# Editing a minibinder against a bacterial FCP1 homology domain

The target was a bacterial FCP1 homology domain-containing protein, possibly represented here by a single domain. Its site combined aromatic side chains on strands and a helix with acidic loops and nearby basic residues. The binder was a 67-residue minibinder.

Target sequence: MDQVNKKLLILDLDETLIHATEQPLSYRYDFRVGHYYVYKRPEVDRFLNFCAEYLKVAVWTASSEAYADSVVGQLVGQKLSLEFIWARGRCVTKFDSENYQYLFLKDLKKVKKKGFSLESVIVVDDSPEKLSRNYGNLVRISPFEGDQSDAELIHLMPYLKSLIPHTDVRKIEKRGWRRRLTQPPFNH

Starting binder: VRREPVYENPEDRRIYRVMREALQAARAAYAANPTPATRRQVRIEEKKLARIPRELDPFVPYREVPQ

This is the structural model for those sequences.
């Protein structure tokens, strides 16, 4: 009944929910994708269950479609219904001449065109440059690179829950959210 | 000896080449002026290059190439 107007959460994969390596780390990997050893971020299954209860969930990764499909199949399977799985083909490829590199931007105009109101869209990503066109929707998470003591998803759950009652998430200061969890947040 | 992905798609080859050139330039800058800043830039470009195959095509074969 109360699932009408649920906010949309868009999740990155690499360094956000998983870490993929060409060489095994010092502990047992969770699954393989191609020649990669894939490690699930601590508490990722609990986190995904939380997301499914409170939010509409989607995946958007800058990786290839084949990699994304394989990772999502192993990580999510049939446990929750995703609104979409988008890969590099939905990103805007931009050449950054200042740093002589290619960037794959997640431009939320594409999410708006799919029928989502951007005031109710939250994007979790470790790479803020990918959200440079919609910085106000970003919840930046520290990159997961295999540290088994990583607790970021545990802290992210109550933070995401705190965003749900706000009419426009873009008006909430989200930079430094992780540090501010040791102090009461200020609502403005 | 290093390993490189072998892309059939010309766009993927071009993107990978550009990222390799950035690493080569950072390494040249470090060699010419060894500082903590130039060393950090090499590490940044190494991480970018290591991540790019997942963004292009993670299932292509790799070959060994001389450095």
């Amino acid at each position: 009944m109360d699932q009408v107007n649920k906010k949309l959460l868009i999740l990155d994969l690499d360094e956000t929910l998983i870490h993929a390596t060409e060489q095994p780390l010092s502990y047992r990997y969770d699954f393989r994708v191609g020649h990669y050893y894939v490690y699930k971020r601590p508490e990722v299954d609990r986190f995904l269950n939380f997301c499914a209860e409170y939010l509409k969930v989607a995946v958007w990764t800058a990786s290839s479609e084949a990699y994304a499909d394989s990772v999502v199949g192993q990580l999510v399977g049939q446990k929750l219904s995703l609104e979409f799985i988008w890969a590099r083909g939905r990103c805007v490829t931009k050449f950054d001449s200042e740093n002589y590199q290619y960037l794959f931007l997640k431009d939320l105009k594409k999410v708006k065109k799919k029928g989502f109101s951007l005031e109710s869209v939250i994007v979790v990503d470790d790479s803020p440059e990918k959200l440079s066109r919609n910085y106000g929707n970003l919840v930046r998470i520290s990159p997961f690179e295999g540290d088994q003591s990583d607790a970021e998803l545990i802290h992210l759950m109550p933070y995401l829950k705190s965003l749900i009652p706000h009419t426009d998430v873009r008006k909430i200061e989200k930079r430094g959210w992780r540090r501010r969890l040791t102090q009461p947040p200020f609502n403005h | 000896v290093r390993r490189e992905p072998v892309y059939e798609n010309p766009e993927d080859r071009r993107i990978y080449r550009v990222m390799r050139e950035a690493l080569q330039a950072a390494r040249a800058a470090y060699a010419a002026n060894p500082t903590p800043a130039t060393r950090r830039q090499v590490r940044i470009e190494e991480k970018k290059l290591a991540r790019i195959p997942r963004e292009l095509d993670p299932f292509v074969p790799y070959r060994e190439v001389p450095q």

All structures and binding effects described here were inferred by computation, not measured. Each variant was made from the best design so far, called the parent, and edited residues always belong to the binder.

## The first helix

The first variant changed Arg20, which had no steady contact with the target, to Phe. Predicted binding improved, and the edit was kept. Phe20 made no steady contact either, but binder Arg3 gained a salt bridge to target Glu22, and binder Arg51 settled against target Glu15. Any benefit was probably indirect.

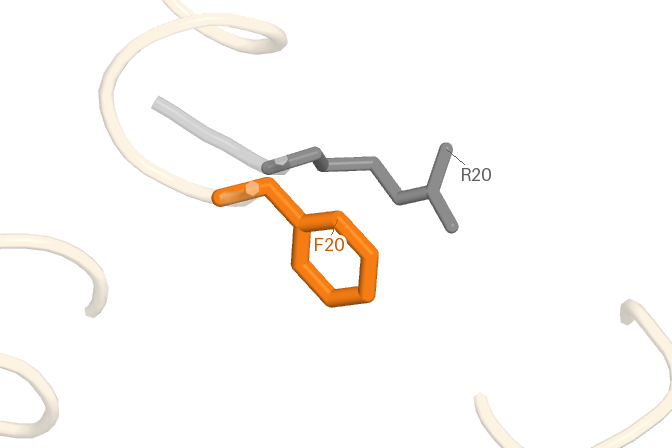
Arg20 to Phe, with the old side chain gray and the new one orange; target residues, blue in other close-ups, are too distant to appear. Here and below, any dashes link polar atoms that lie close in one sampled model; the text follows the consensus of the predictions, so the two can differ.

## The loop and the second helix

Phe59, in the loop after the second helix, lay against target Val33, Gly34 and Ala66. Changing it to Val gave a variant that ranked worse and could not be placed reliably on the target. Valine was probably too short to cover this nonpolar patch.

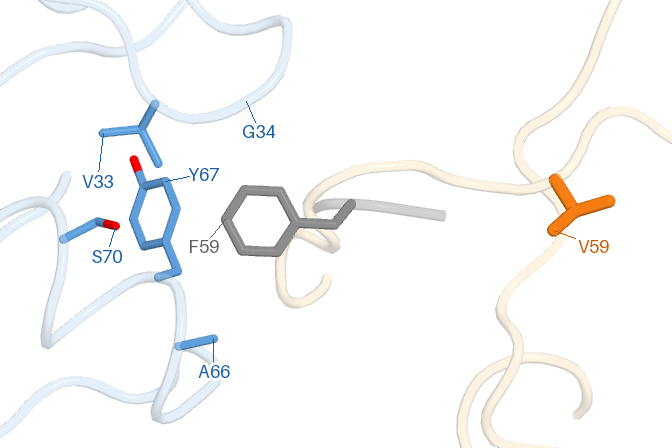
Phe59 to Val, overlaid on the parent's pose, with target Val33, Gly34, Ala66 and Tyr67.

Next came Gln41 to Arg with Lys48 to Arg. Gln41 had no lasting partner, while Lys48 hydrogen-bonded to target Gln101. The pair was inferior by the score. No dependable pose emerged, so the contacts could not show which edit was responsible.

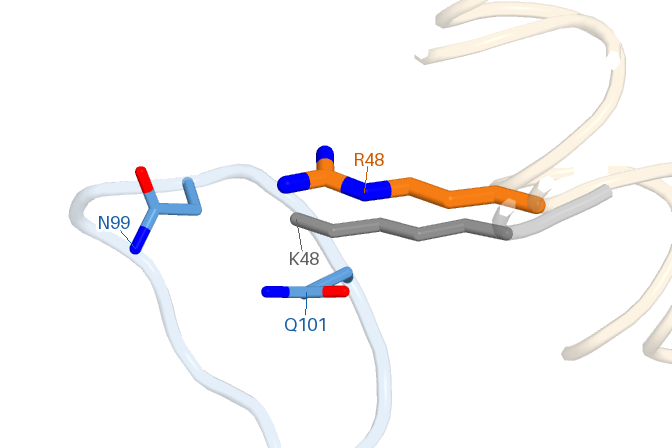
Lys48 to Arg beside target Asn99 and Gln101.

Another variant combined Ile52 to Val with Phe59 to Arg. Ile52 only grazed target Phe104, and Phe59 covered the patch around target Val33. Predicted binding was reduced, and the binder's placement became uncertain. A charge on a nonpolar surface was a plausible cost, although shortening residue 52 may also have mattered.

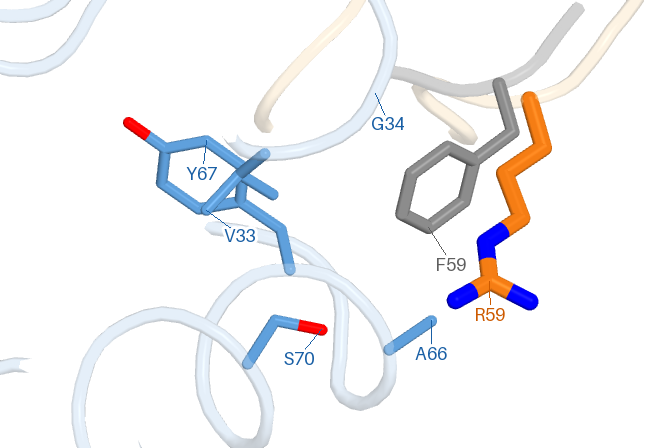
Phe59 to Arg with target Val33, Gly34, Ala66 and Tyr67.

Lys48 to Arg was then joined by Pro58 to Ala and Val60 to Ala. In the parent, Lys48 bonded to target Gln101, Pro58 rested on target Tyr36 and Tyr67, and Val60 had no steady contact. The modelled interface improved, and all three edits were carried forward.

Arg48 kept the hydrogen bond and also pressed against target Gln101, while Ala58 retained only target Tyr67. Binder Ile52 packed against target Phe104, but binder Arg3 lost its salt bridge and binder Tyr62 left target His35. Smaller, less constrained loop residues may have let the binder reseat, though no edit could be credited alone.

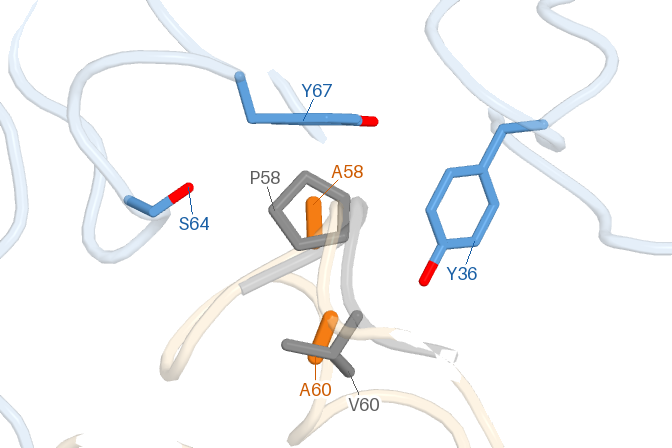
Pro58 to Ala and Val60 to Ala near target Tyr36, Ser64 and Tyr67.

## The acidic pocket and its rim

The next variant changed Arg54 to Lys, Glu55 to Tyr and Ala58 to Tyr. Arg54 formed salt bridges with target Asp14 and Glu15, lay against target Tyr36 and Tyr67, and hydrogen-bonded to the target backbone at Ala20 and Ser64. Glu55 paired with target Lys130 and rested on target Ala62, Ser63 and Phe104. Ala58 touched target Tyr67.

This variant was predicted to bind more weakly. Lys54 kept the bridge to target Asp14 but lost target Glu15 and Ala20, and Tyr55 preserved the packing without the salt bridge. Tyr58 hydrogen-bonded to the backbone of target Val33 and Gly34, while binder Phe59 lost its hold on those same residues. The new contacts apparently did not repay what was given up.

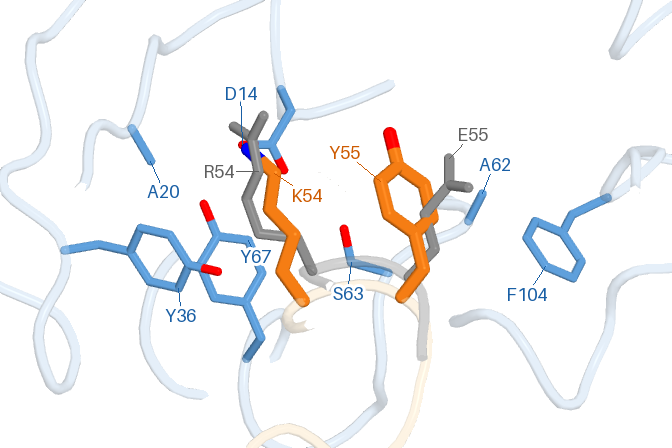
Arg54 to Lys and Glu55 to Tyr among target Asp14, Ala20, Tyr36, Tyr67 and Phe104.

Arg54 to Met, Glu55 to Asp and Leu56 to Glu altered the same charged pair, plus a leucine that brushed target Ser64, Arg88 and Phe104. The variant ranked far worse, with no trustworthy pose. Removing a positive charge and adding a negative one near an acidic pocket was a likely cause.

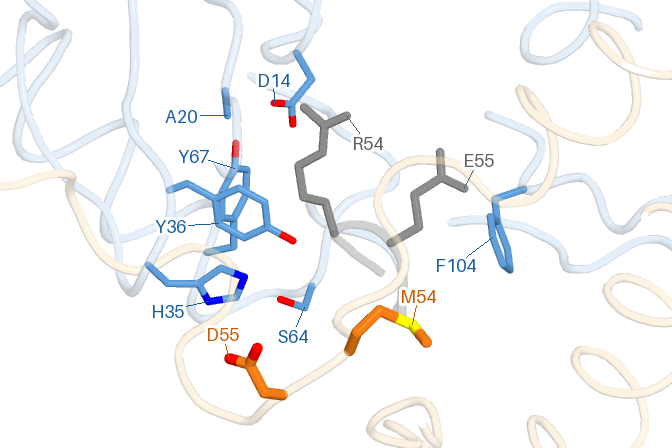
Arg54 to Met and Glu55 to Asp, overlaid on the parent's pose, with target Asp14, Tyr36, Ser64 and Phe104.

Phe59, which by now touched target Tyr67 as well as Val33, Gly34 and Ala66, was changed to Leu. The modelled interface deteriorated. Leu59 reached only target Val33 and Ala66, and binder Tyr62 lost its hydrogen bond to target Glu22. Hydrophobicity alone seemed insufficient, as a broad, flat ring covered the patch more fully.

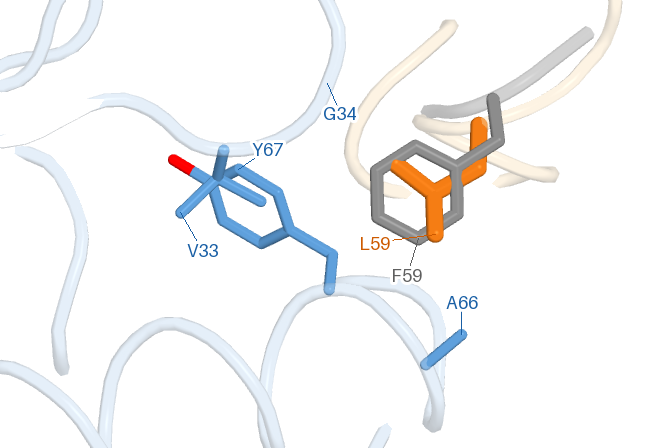
Phe59 to Leu with target Val33, Gly34, Ala66 and Tyr67.

Glu55 to Trp with Phe59 to Val replaced both the partner of target Lys130 and the ring over target Val33. Predicted binding was greatly reduced, and no reliable complex formed in the model. Val59 had already been unfavorable in an earlier parent, and a bulky, uncharged residue 55 probably added to the damage.

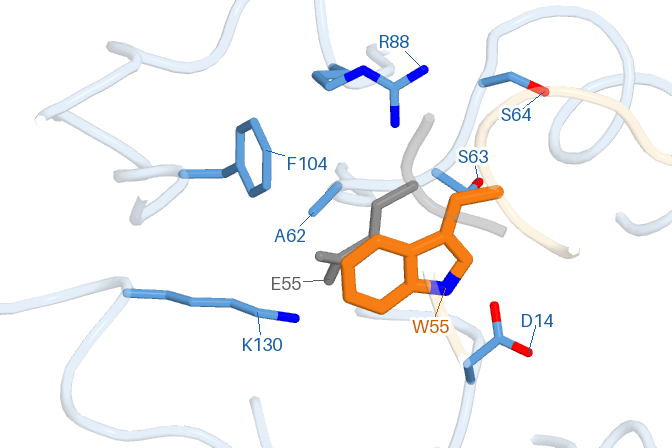
Glu55 to Trp amid target Ala62, Ser63, Arg88, Phe104 and Lys130.

## Along the second helix

Arg48, which hydrogen-bonded to and leaned on target Gln101, was returned to Lys. Predicted binding was essentially unchanged, and the parent kept Arg. Lys48 made the same contacts, so either long, basic side chain seemed adequate. This suggested that the earlier gain owed more to the edits at 58 and 60, and the earlier loss more to Arg41.

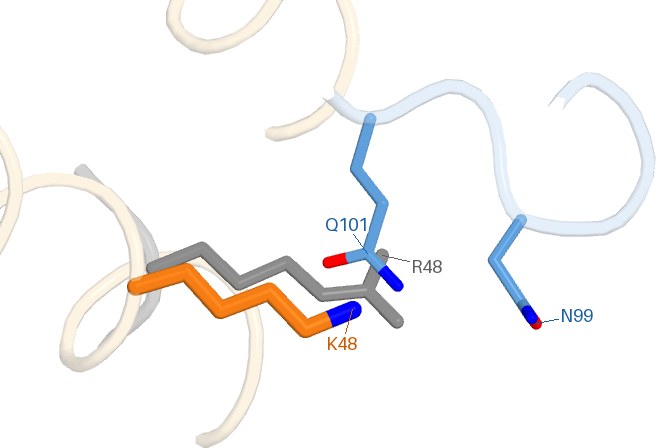
Arg48 to Lys beside target Asn99 and Gln101.

Ala50 to Lys was paired with Pro53 to Thr. Ala50 had no steady contact, and Pro53 only skimmed target Tyr36. The variant was far superior by the score and became the parent.

Both new residues touched target Tyr36 only lightly. Binder Ala58 gained packing against that ring, while binder Arg54 lost its hydrogen bonds to the target backbone. These contacts did not explain so large a gain. Removing proline may have relaxed the helix, and lysine may have suited the acidic surroundings.

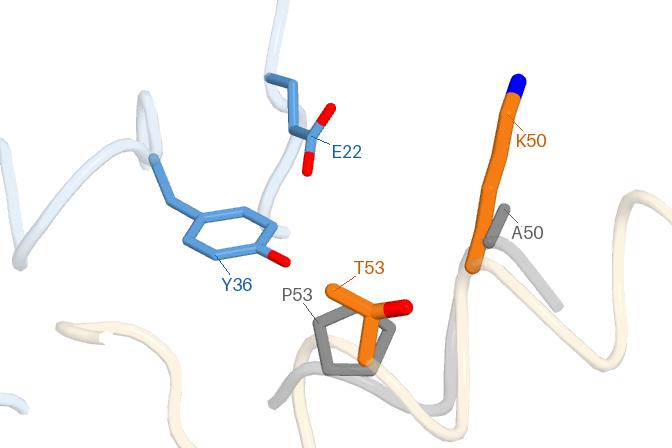
Pro53 to Thr and Ala50 to Lys near target Glu22 and Tyr36.

The following variant changed Ile52, which sat on target Phe104, to Leu, and Thr53, at the edge of target Tyr36, to Pro. It ranked worse. Both positions kept their partners, but binder Arg48 lost a hydrogen bond to target Asn99, and the backbone of binder Leu56 lost one to target Arg88. Proline lacks the amide hydrogen that supports a helix and may have shifted these neighbors, although Leu52 could have shared the blame.

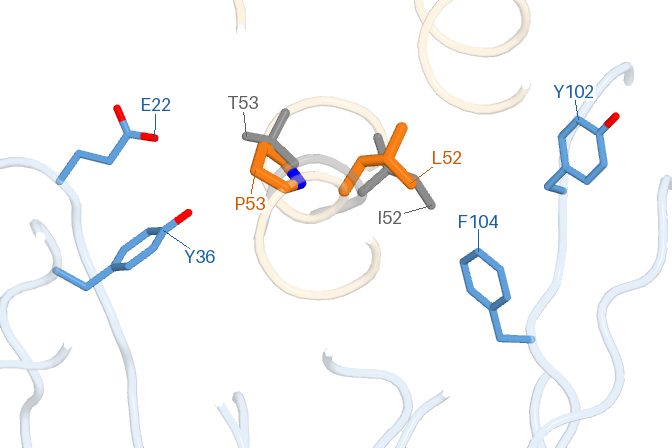
Ile52 to Leu and Thr53 to Pro with target Tyr36, Tyr102 and Phe104.

Val18 to Met, Arg54 to Val and Glu55 to Tyr were tried together. Val18 lay on target Tyr100 and Tyr102, Arg54 bridged to target Asp14 and Glu15, and Glu55 to target Lys130. The modelled interface deteriorated sharply.

Met18 traded target Tyr100 for Phe95. Val54 still touched target Tyr36 and Tyr67 but could not pair with the acids, and Tyr55 offered target Lys130 a hydrogen bond in place of a salt bridge. With much of the packing intact, lost charge pairing was the likeliest explanation.

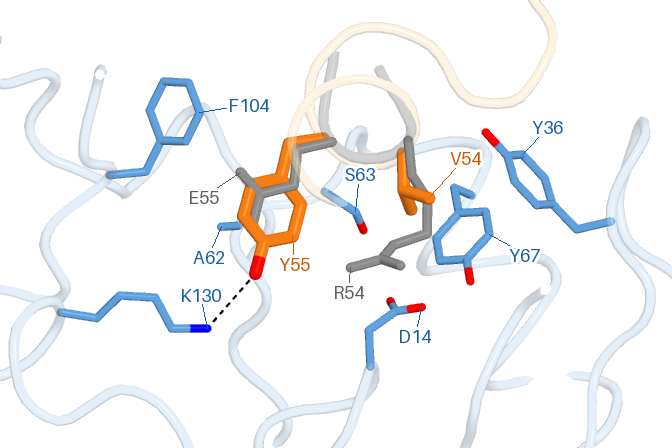
Glu55 to Tyr and Arg54 to Val among target Asp14, Tyr36, Tyr67, Phe104 and Lys130.

Lys50, in glancing contact with target Tyr36, was changed to Leu. The variant was predicted to bind more weakly, even though Leu50 packed against target Glu22. A positive side chain probably suited this acidic neighbor better than a nonpolar one, even without a steady salt bridge.

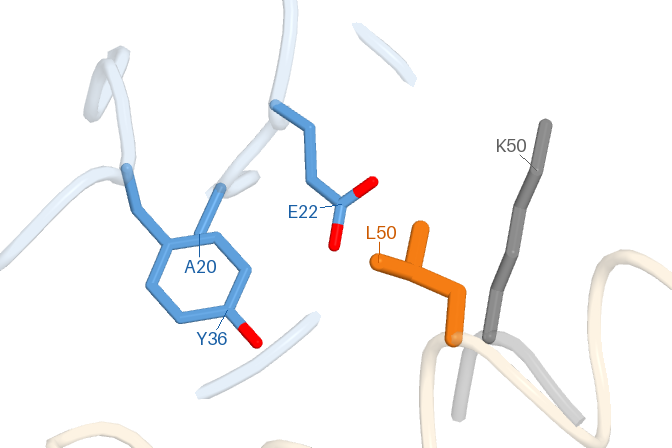
Lys50 to Leu near target Ala20, Glu22 and Tyr36.

## The target's aromatic strand

Ile15, on the first helix, rested against target Tyr102 and Phe104 and was changed to Trp. The result was inferior by the score. Trp15 kept both contacts and added target Thr93, so the contacts did not account for the loss. The larger ring may have fitted awkwardly.

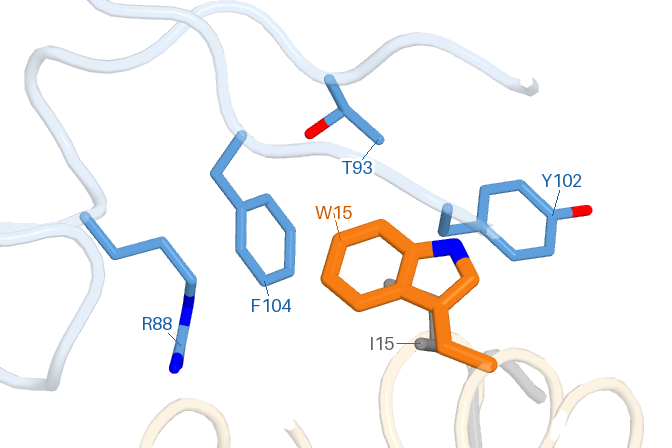
Ile15 to Trp with target Arg88, Thr93, Tyr102 and Phe104.

## The whole interface

The best design carried Arg20 to Phe, Lys48 to Arg, Ala50 to Lys, Pro53 to Thr, Pro58 to Ala and Val60 to Ala. It ranked far better than the start, and its interface was predicted with confidence.

Final binder: VRREPVYENPEDRRIYRVMFEALQAARAAYAANPTPATRRQVRIEEKRLKRITRELDAFAPYREVPQ

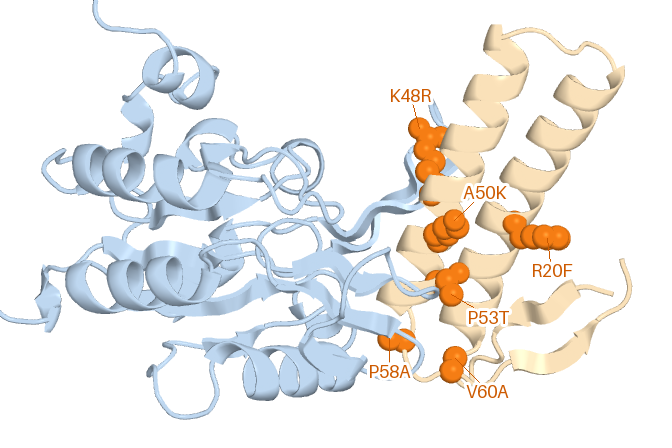
The final complex, with the target pale blue, the binder pale orange and side chains that differ from the start as orange spheres.

For this target, the predictions favored a binder with Arg54 reaching target Asp14 and Glu15, Glu55 paired with target Lys130, and Phe59 spread over target Val33, Gly34, Ala66 and Tyr67. Positions 54 and 55 were only edited alongside others, so their separate contributions remained uncertain. Medium-sized nonpolar residues at binder positions 15, 18 and 52 covered the target's aromatic strand, and either Lys or Arg at 48 served target Gln101.

Around these anchors, the predictions favored Lys50 together with Thr53, and alanines at 58 and 60. They disfavored variants that gave up the charge pairs, replaced the ring at 59, put leucine at 50 or tryptophan at 15, or restored Pro53 alongside Leu52. The predicted gains came from keeping the anchors and adjusting their surroundings, whereas added contact alone was a poor guide.